# A nanobody on the surface of a Bacteroidales KOW domain

The nanobody in this study covered a stretch of β-sheet and its bordering loops on a KOW domain-containing protein from Bacteroidales. This surface mixed aromatic and aliphatic side chains with polar, often acidic ones.

Target sequence: MATAKFKTNDRVTIVSNSLQPQYKGKVGKIKKVYASFSDNDAEEREFFYRVEVDNTVLKGIACDSDLQPA

Starting nanobody sequence: QVQLVETGGGSVQAGDSLTLSCAASERLINLYAEGWYRQVPGKEREPVAALSVKKGKRNYADSVEGRFTISRDNAKNTMYLRMSSLKPEDTAVYYCAALARTPDGWFGLYWGQGTQVTVSS

Predicted complex (target, then binder):
């Protein structure tokens, strides 16, 4: 069964953010994790993340490839 | 800015059919996925049906497989959930959701306000 790469309150480095490029390379904190179905097989579940930097919740939500462990 | 509006909810009897609609207030650019979720009071929202726009895949929760059909009308910018053979356990507030890459990057996650579906035995 697929599990989320990050959990709430994990610290992450923002690998990319074309919406707000000033945040590329910044360290943020996971505020919320969303799971969605991409197939009937739960192992193909995708996860998305709401991220906060310096008490500012960033616009949009990130996928796994937008983030890495801090 | 983008708003999703559900319509078509209501009260029906077991065995009936009902079609929910989810219209977006404006066209979602780079739509990635969209779907329906439902929530019974005291429980978390659970996925019901999803459509991967890029891959054209449709996914359904096991409890609704074979009874519900998700579809989309691109010209009307509207998603539908056709529900047939309804059961009392389908009673819930149904929410539509969309995941789209915004013009500014990352993904926007959009929710409708919910529509009540009540199925009496």
């Amino acid at each position: 069964m697929a599990t989320a790469k990050f959990k709430t309150n994990d610290r992450v480095t923002i690998v990319s953010n074309s919406l707000q490029p000033q945040y590329k390379g910044k360290v943020g904190k996971i505020k919320k994790v969303y799971a969605s179905f991409s197939d009937n097989d739960a192992e193909e579940r995708e996860f998305f993340y709401r991220v906060e930097v310096d008490n500012t919740v960033l616009k949009g939500i990130a996928c796994d490839s937008d983030l890495q462990p801090a | 800015q983008v708003q999703l509006v559900e319509t078509g909810g209501g009260s029906v009897q077991a065995g009936d059919s009902l079609t929910l609609s989810c219209a977006a207030s404006e066209r979602l650019i780079n739509l990635y996925a969209e779907g329906w979720y439902r929530q019974v009071p005291g429980k978390e929202r659970e996925p019901v049906a999803a459509l991967s726009v890029k891959k054209g895949k449709r996914n359904y929760a096991d409890s609704v497989e074979g009874r519900f059909t998700i579809s989309r009308d691109n010209a009307k910018n509207t998603m539908y959930l056709r529900m047939s053979s309804l059961k009392p356990e389908d009673t819930a507030v149904y929410y539509c959701a969309a995941l789209a890459r915004t013009p500014d990057g990352w993904f926007g996650l959009y929710w409708g306000q919910g529509t009540q579906v009540t199925v009496s035995s």

All structures and binding outcomes here were computed, and none was measured in an assay. Residues are numbered sequentially along each chain, not by an antibody scheme. Each design was made from, and compared with, the best one so far, called the reference. The first reference was the starting nanobody, which the model could not place reliably on the target.

## S52F + P103S

S52F in CDR2 and P103S in CDR3 together outperformed the start in silico. The complex became defined, with binder Phe52 lying against target Phe37, Ser38 and Asp39, while binder Ser103 only grazed target Ser18. The new aromatic packing seemed the likelier cause, though neither change was tested alone. Both were carried forward.

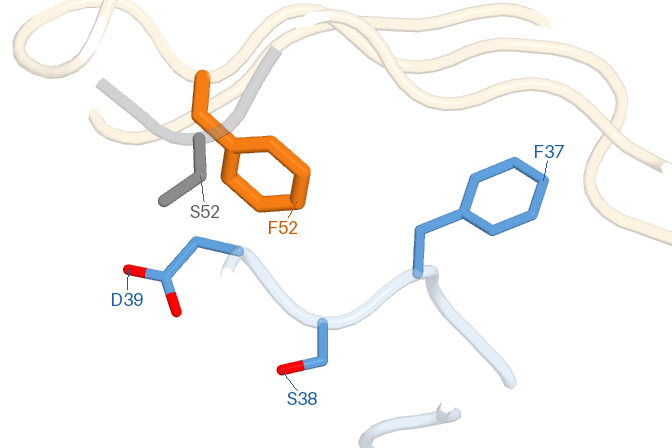
S52F, with the old side chain in gray, the new in orange, and target Phe37, Ser38 and Asp39 in blue. Each close-up shows one of several predicted models, with close polar atoms joined by dashes; a bond that most other predictions lack is treated as absent in the text.

## F52R + F107L

The design with F52R and F107L ranked worse than the reference. Binder Phe107, in CDR3, had rested on target Phe48 and shared a backbone hydrogen bond with target Ile61. With this ring and the one beside target Phe37 both replaced, no dependable binding mode emerged.

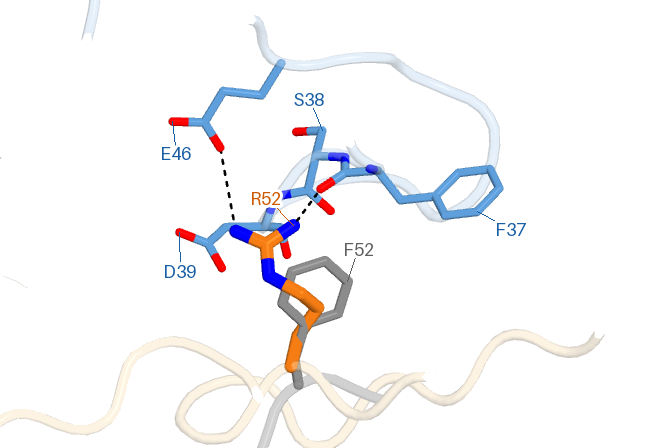
F52R beside target Phe37, Ser38, Asp39 and Glu46.

## D104G + W106F

The predicted effect of D104G with W106F, both in CDR3, was negative. Binder Asp104 had hydrogen-bonded to target Ser18, albeit near the like charge of target Asp66. Binder Trp106 had nestled among target Asn17, Val51, Leu58, Gly60, Ile61, Ala62 and Asp66, donating a hydrogen bond to the target's Ser16 backbone. Glycine and phenylalanine lack those polar groups, which may explain why the nanobody's placement became uncertain.

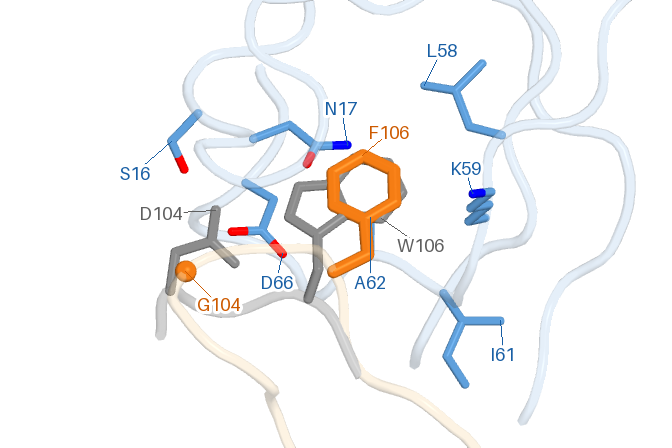
D104G + W106F among target Ser16, Asn17, Leu58, Ile61 and Asp66.

## F107L

On its own, F107L scored far below the reference, and the model found no convincing complex. Leucine has the same backbone groups to offer target Ile61, so the likelier loss was the broad, flat ring against target Phe48.

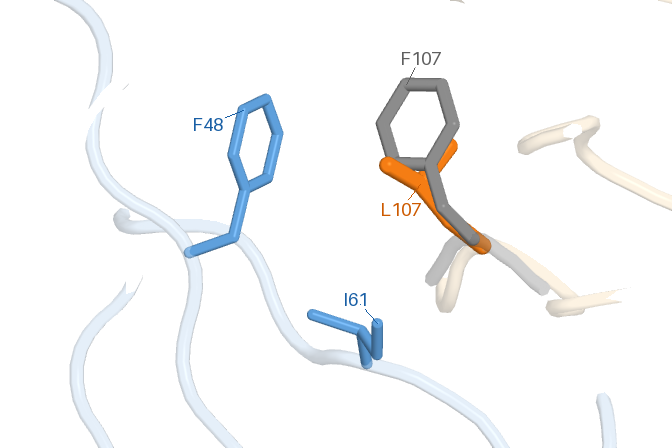
F107L with target Phe48 and Ile61.

## W106M

W106M made the nanobody much less likely to bind, by the model, and left its position unresolved. Methionine is hydrophobic but slender and flexible. It probably could not fill the indole's site around target Leu58 and Ile61, and its side chain had no donor for target Ser16.

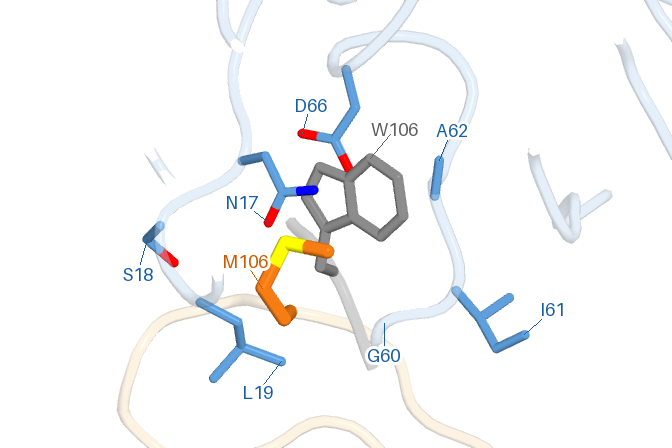
W106M near target Asn17, Gly60, Ile61, Ala62 and Asp66.

## Y32L + F107L

Pairing Y32L in CDR1 with F107L gave a design that ranked far worse, again without a reliable arrangement. Binder Tyr32 had only brushed target Asp39 and Glu46. Because F107L alone had already caused a large drop, the comparison revealed little about the tyrosine.

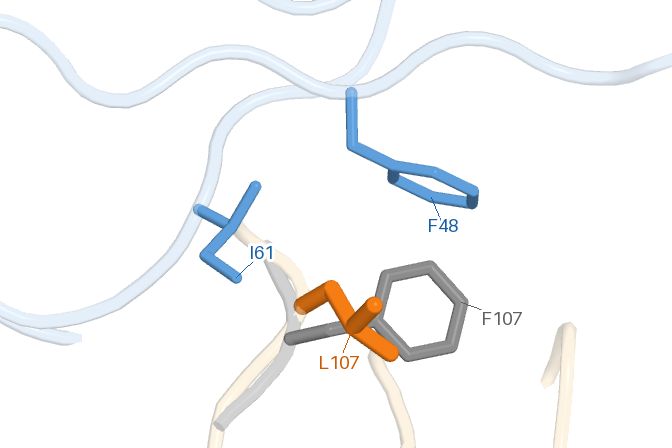
F107L, from Y32L + F107L, facing target Phe48 and Ile61.

## K57T

K57T in CDR2 had a positive predicted effect and joined the reference. Binder Lys57 had lain along target Asp39 and hydrogen-bonded to the backbone of target Asn40. Threonine stayed against Asp39 and bonded to that residue's backbone instead, while binder Tyr32 gained a hydrogen bond to target Glu46. A short hydroxyl-bearing side chain apparently suited this spot better than a long cation, despite the loop's acidity.

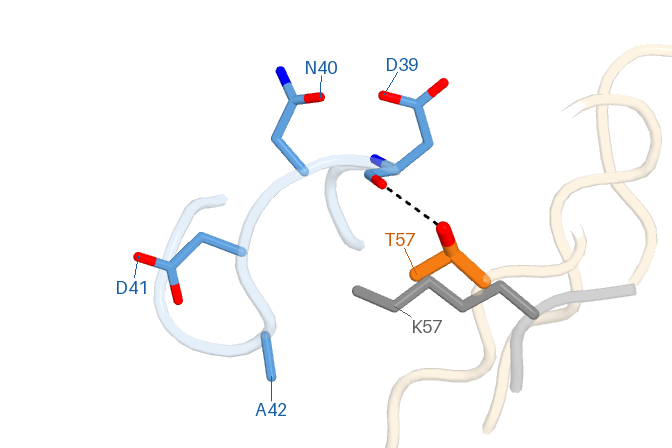
K57T beside target Asp39, Asn40, Asp41 and Ala42.

## F52R

As a single change, F52R underperformed in silico. Arginine formed a salt bridge with target Glu46 but gave up the ring's packing against target Phe37, Ser38 and Asp39. Binder Lys55 also lost its contacts with target Asp39 and Asn40, and binder Thr57 its hydrogen bond. The ion pair seemed insufficient to repay the looser fit along this loop.

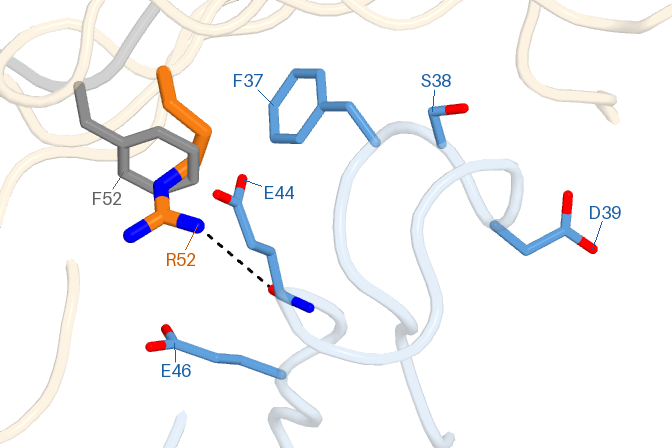
F52R with target Phe37, Ser38, Asp39, Glu44 and Glu46.

## A33I + L99I

A33I in CDR1 and L99I in CDR3 together scored above the reference, and both were kept. Binder Ala33 had made no lasting contact, whereas isoleucine reached target Phe48, which binder residue 99 touched before and after. Binder Phe107 gained packing with target Ile61 and Cys63, although binder Lys55 and Thr57 lost hydrogen bonds. A fuller hydrophobic cluster plausibly outweighed those losses, but the share of each change remained unknown.

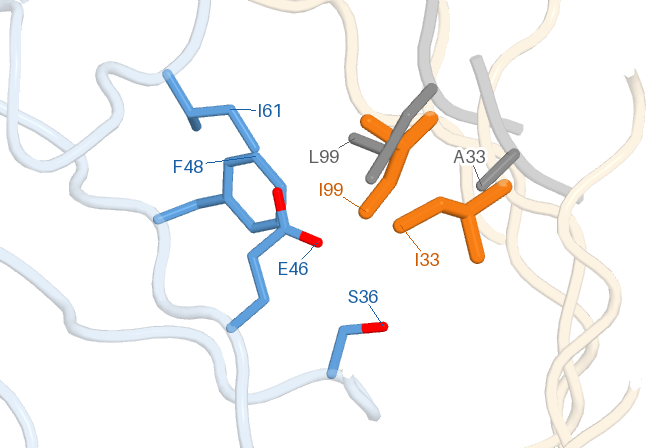
A33I + L99I near target Ser36, Glu46, Phe48 and Ile61.

## F52R + W106F

With F52R and W106F, the predicted effect was strongly negative. Binder Arg52 paired with target Glu46 and bonded to the target's Phe37 backbone, but binder Asn59 lost its hold on target Ser38 and Ala42. Binder Phe106 retained much of tryptophan's packing, yet missed target Val51 and the hydrogen bond to target Ser16. F52R alone had cost less against the previous reference, suggesting that the smaller ring added to the damage.

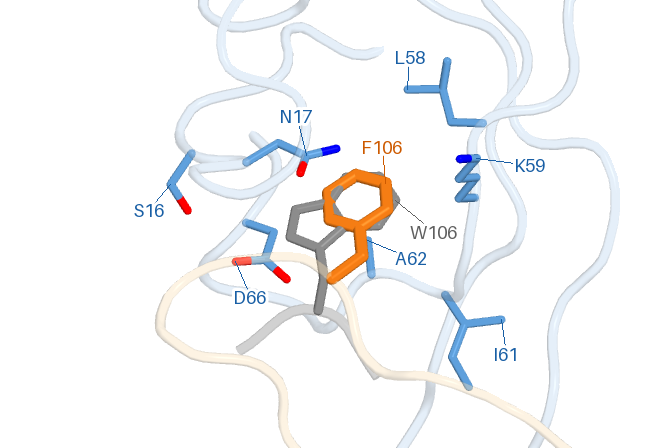
W106F amid target Ser16, Asn17, Leu58, Ile61 and Asp66.

## W106F + F107L

W106F combined with F107L ranked far worse, and the model could no longer settle on a complex. These adjacent binder residues had spanned the target from Ser16 and Val51 to Phe48 and Cys63. Shrinking both presumably undermined the main anchor of CDR3.

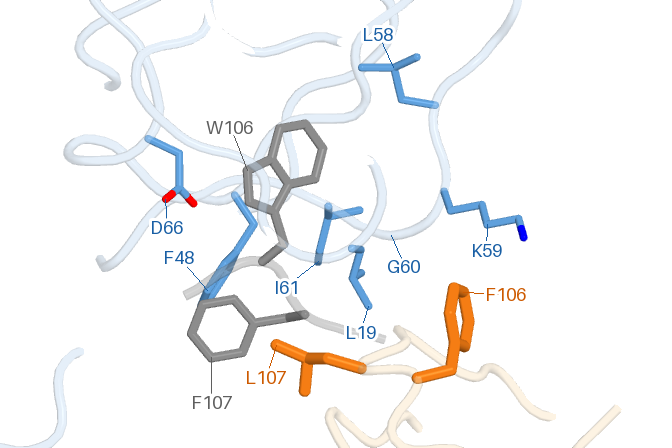
W106F + F107L laid onto the earlier design's pose, with target Leu19, Phe48, Leu58, Ile61 and Asp66.

## F107L in the Ile33 and Ile99 background

Repeated on the current reference, F107L underperformed by a wide margin in silico. This time the complex stayed defined. Leucine kept the contact with target Phe48 and the backbone bond to target Ile61, but not the ring's packing against target Ile61 and Cys63. A salt bridge between binder Glu44 and target Lys32 also disappeared. Phenylalanine's size and shape appeared to matter beyond mere hydrophobicity.

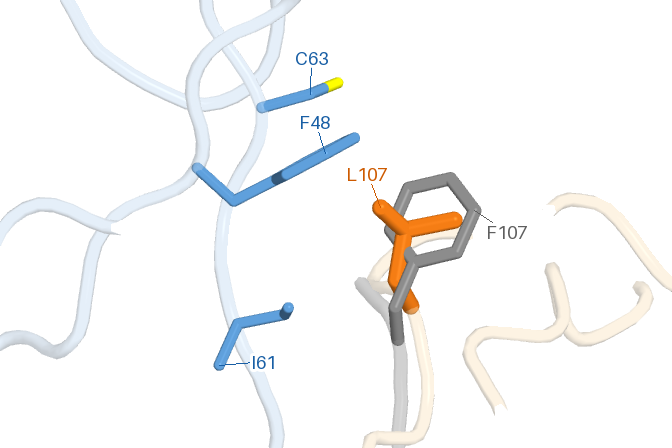
F107L beside target Phe48, Ile61 and Cys63.

## F52R + L109F

The combination of F52R with L109F in CDR3 scored below the reference. Binder Phe109 met target Tyr34 and Ile61, just as leucine had. Binder Arg52 again reached target Glu46, and binder Asn59 again parted from target Ser38 and Ala42. The pattern pointed toward arginine as the liability, leaving the effect of L109F unresolved.

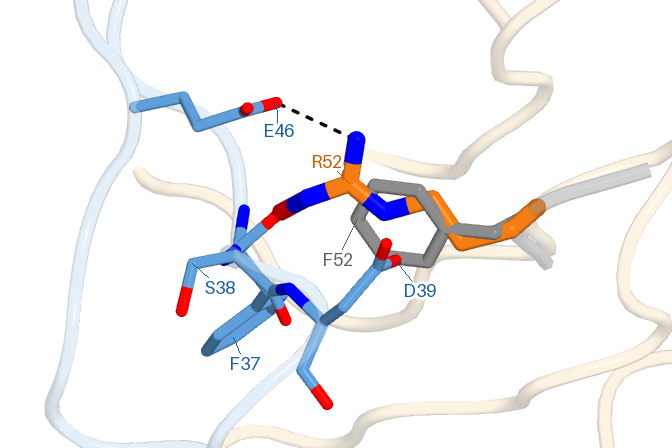
F52R, from F52R + L109F, near target Phe37, Ser38, Asp39 and Glu46.

## N59S + G105R

By the model, a design carrying N59S in CDR2 and G105R in CDR3 was less likely to bind. Serine still touched target Phe37 but, probably being too short, lost asparagine's contact with target Ala42 and its bond to the target's Ser38 backbone. Binder Gly105 had skimmed target Cys63 and Asp66, and arginine leaned on the latter without forming a salt bridge. Either change could have contributed.

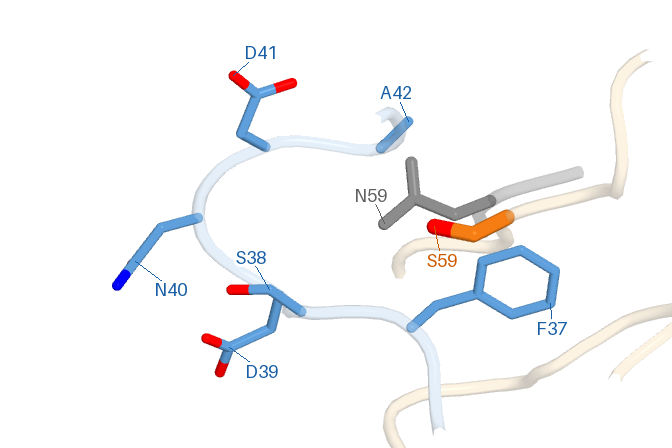
N59S alongside target Phe37, Ser38, Asp39 and Ala42.

## G108L

G108L in CDR3 ranked better and was carried forward. Where glycine had made no persistent contact, leucine met target Leu19. Binder Thr102 and the backbone of binder Asp104 gained hydrogen bonds to target Ser18, and binder Trp106 added contact with target Lys59. The new hydrophobic pairing may have helped seat the surrounding loop.

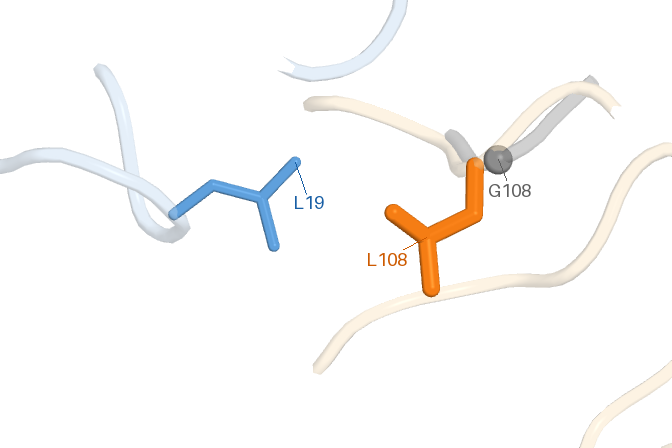
G108L next to target Leu19.

## Y32T

The predicted effect of Y32T was negative. By this stage, binder Tyr32 lay against target Glu46 and Phe48 and hydrogen-bonded to the glutamate. Threonine made no sustained contact, presumably because its hydroxyl sat too close to the backbone to span the gap.

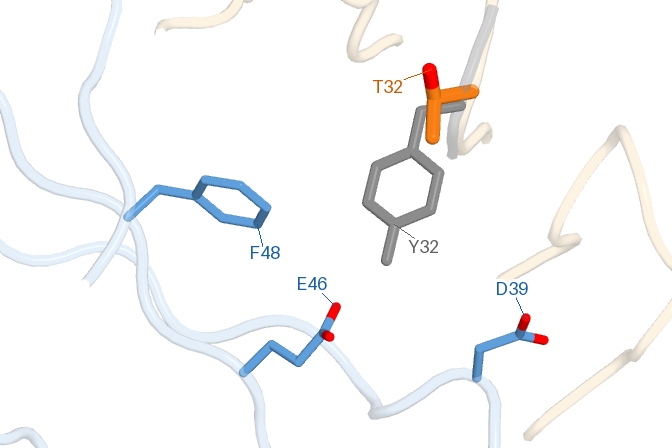
Y32T with target Asp39, Glu46 and Phe48.

## The resulting nanobody

The best design carried A33I + S52F + K57T + L99I + P103S + G108L. It ranked far better than the start, and its predicted interface was moderately confident.

Final nanobody sequence: QVQLVETGGGSVQAGDSLTLSCAASERLINLYIEGWYRQVPGKEREPVAALFVKKGTRNYADSVEGRFTISRDNAKNTMYLRMSSLKPEDTAVYYCAAIARTSDGWFLLYWGQGTQVTVSS

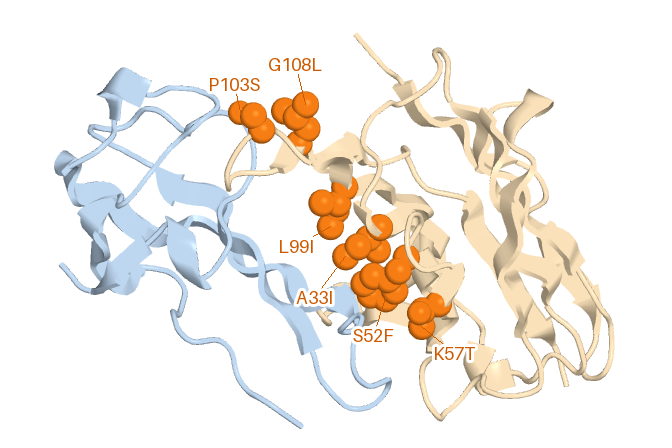
The whole final complex, with the target in pale blue, the binder in pale orange and the side chains that differ from the start as orange spheres.

## What this target wants from a binder

The predictions favored an aromatic anchor in CDR3. Binder Trp106 supplied both bulk and a hydrogen bond to target Ser16, while binder Phe107 covered target Phe48, Ile61 and Cys63. Aliphatic side chains were favored around this anchor: binder Ile33 and Ile99, tested as a pair, against target Phe48, and binder Leu108 against target Leu19. Binder position 32 preferred tyrosine's long reach to target Glu46.

Along the target's Phe37 to Ala42 segment, the model favored a binder with an aromatic ring at position 52, a short polar side chain at 57 and, less certainly, asparagine at 59. Binder Leu109 and framework Trp111 covered target Tyr34, though their importance was not isolated.

The predictions argued against smaller side chains at binder positions 32, 106 and 107, even chemically similar ones, and against arginine at 52. Despite the acidic residues on this surface, they rewarded close packing and well-placed hydrogen bonds over added positive charge.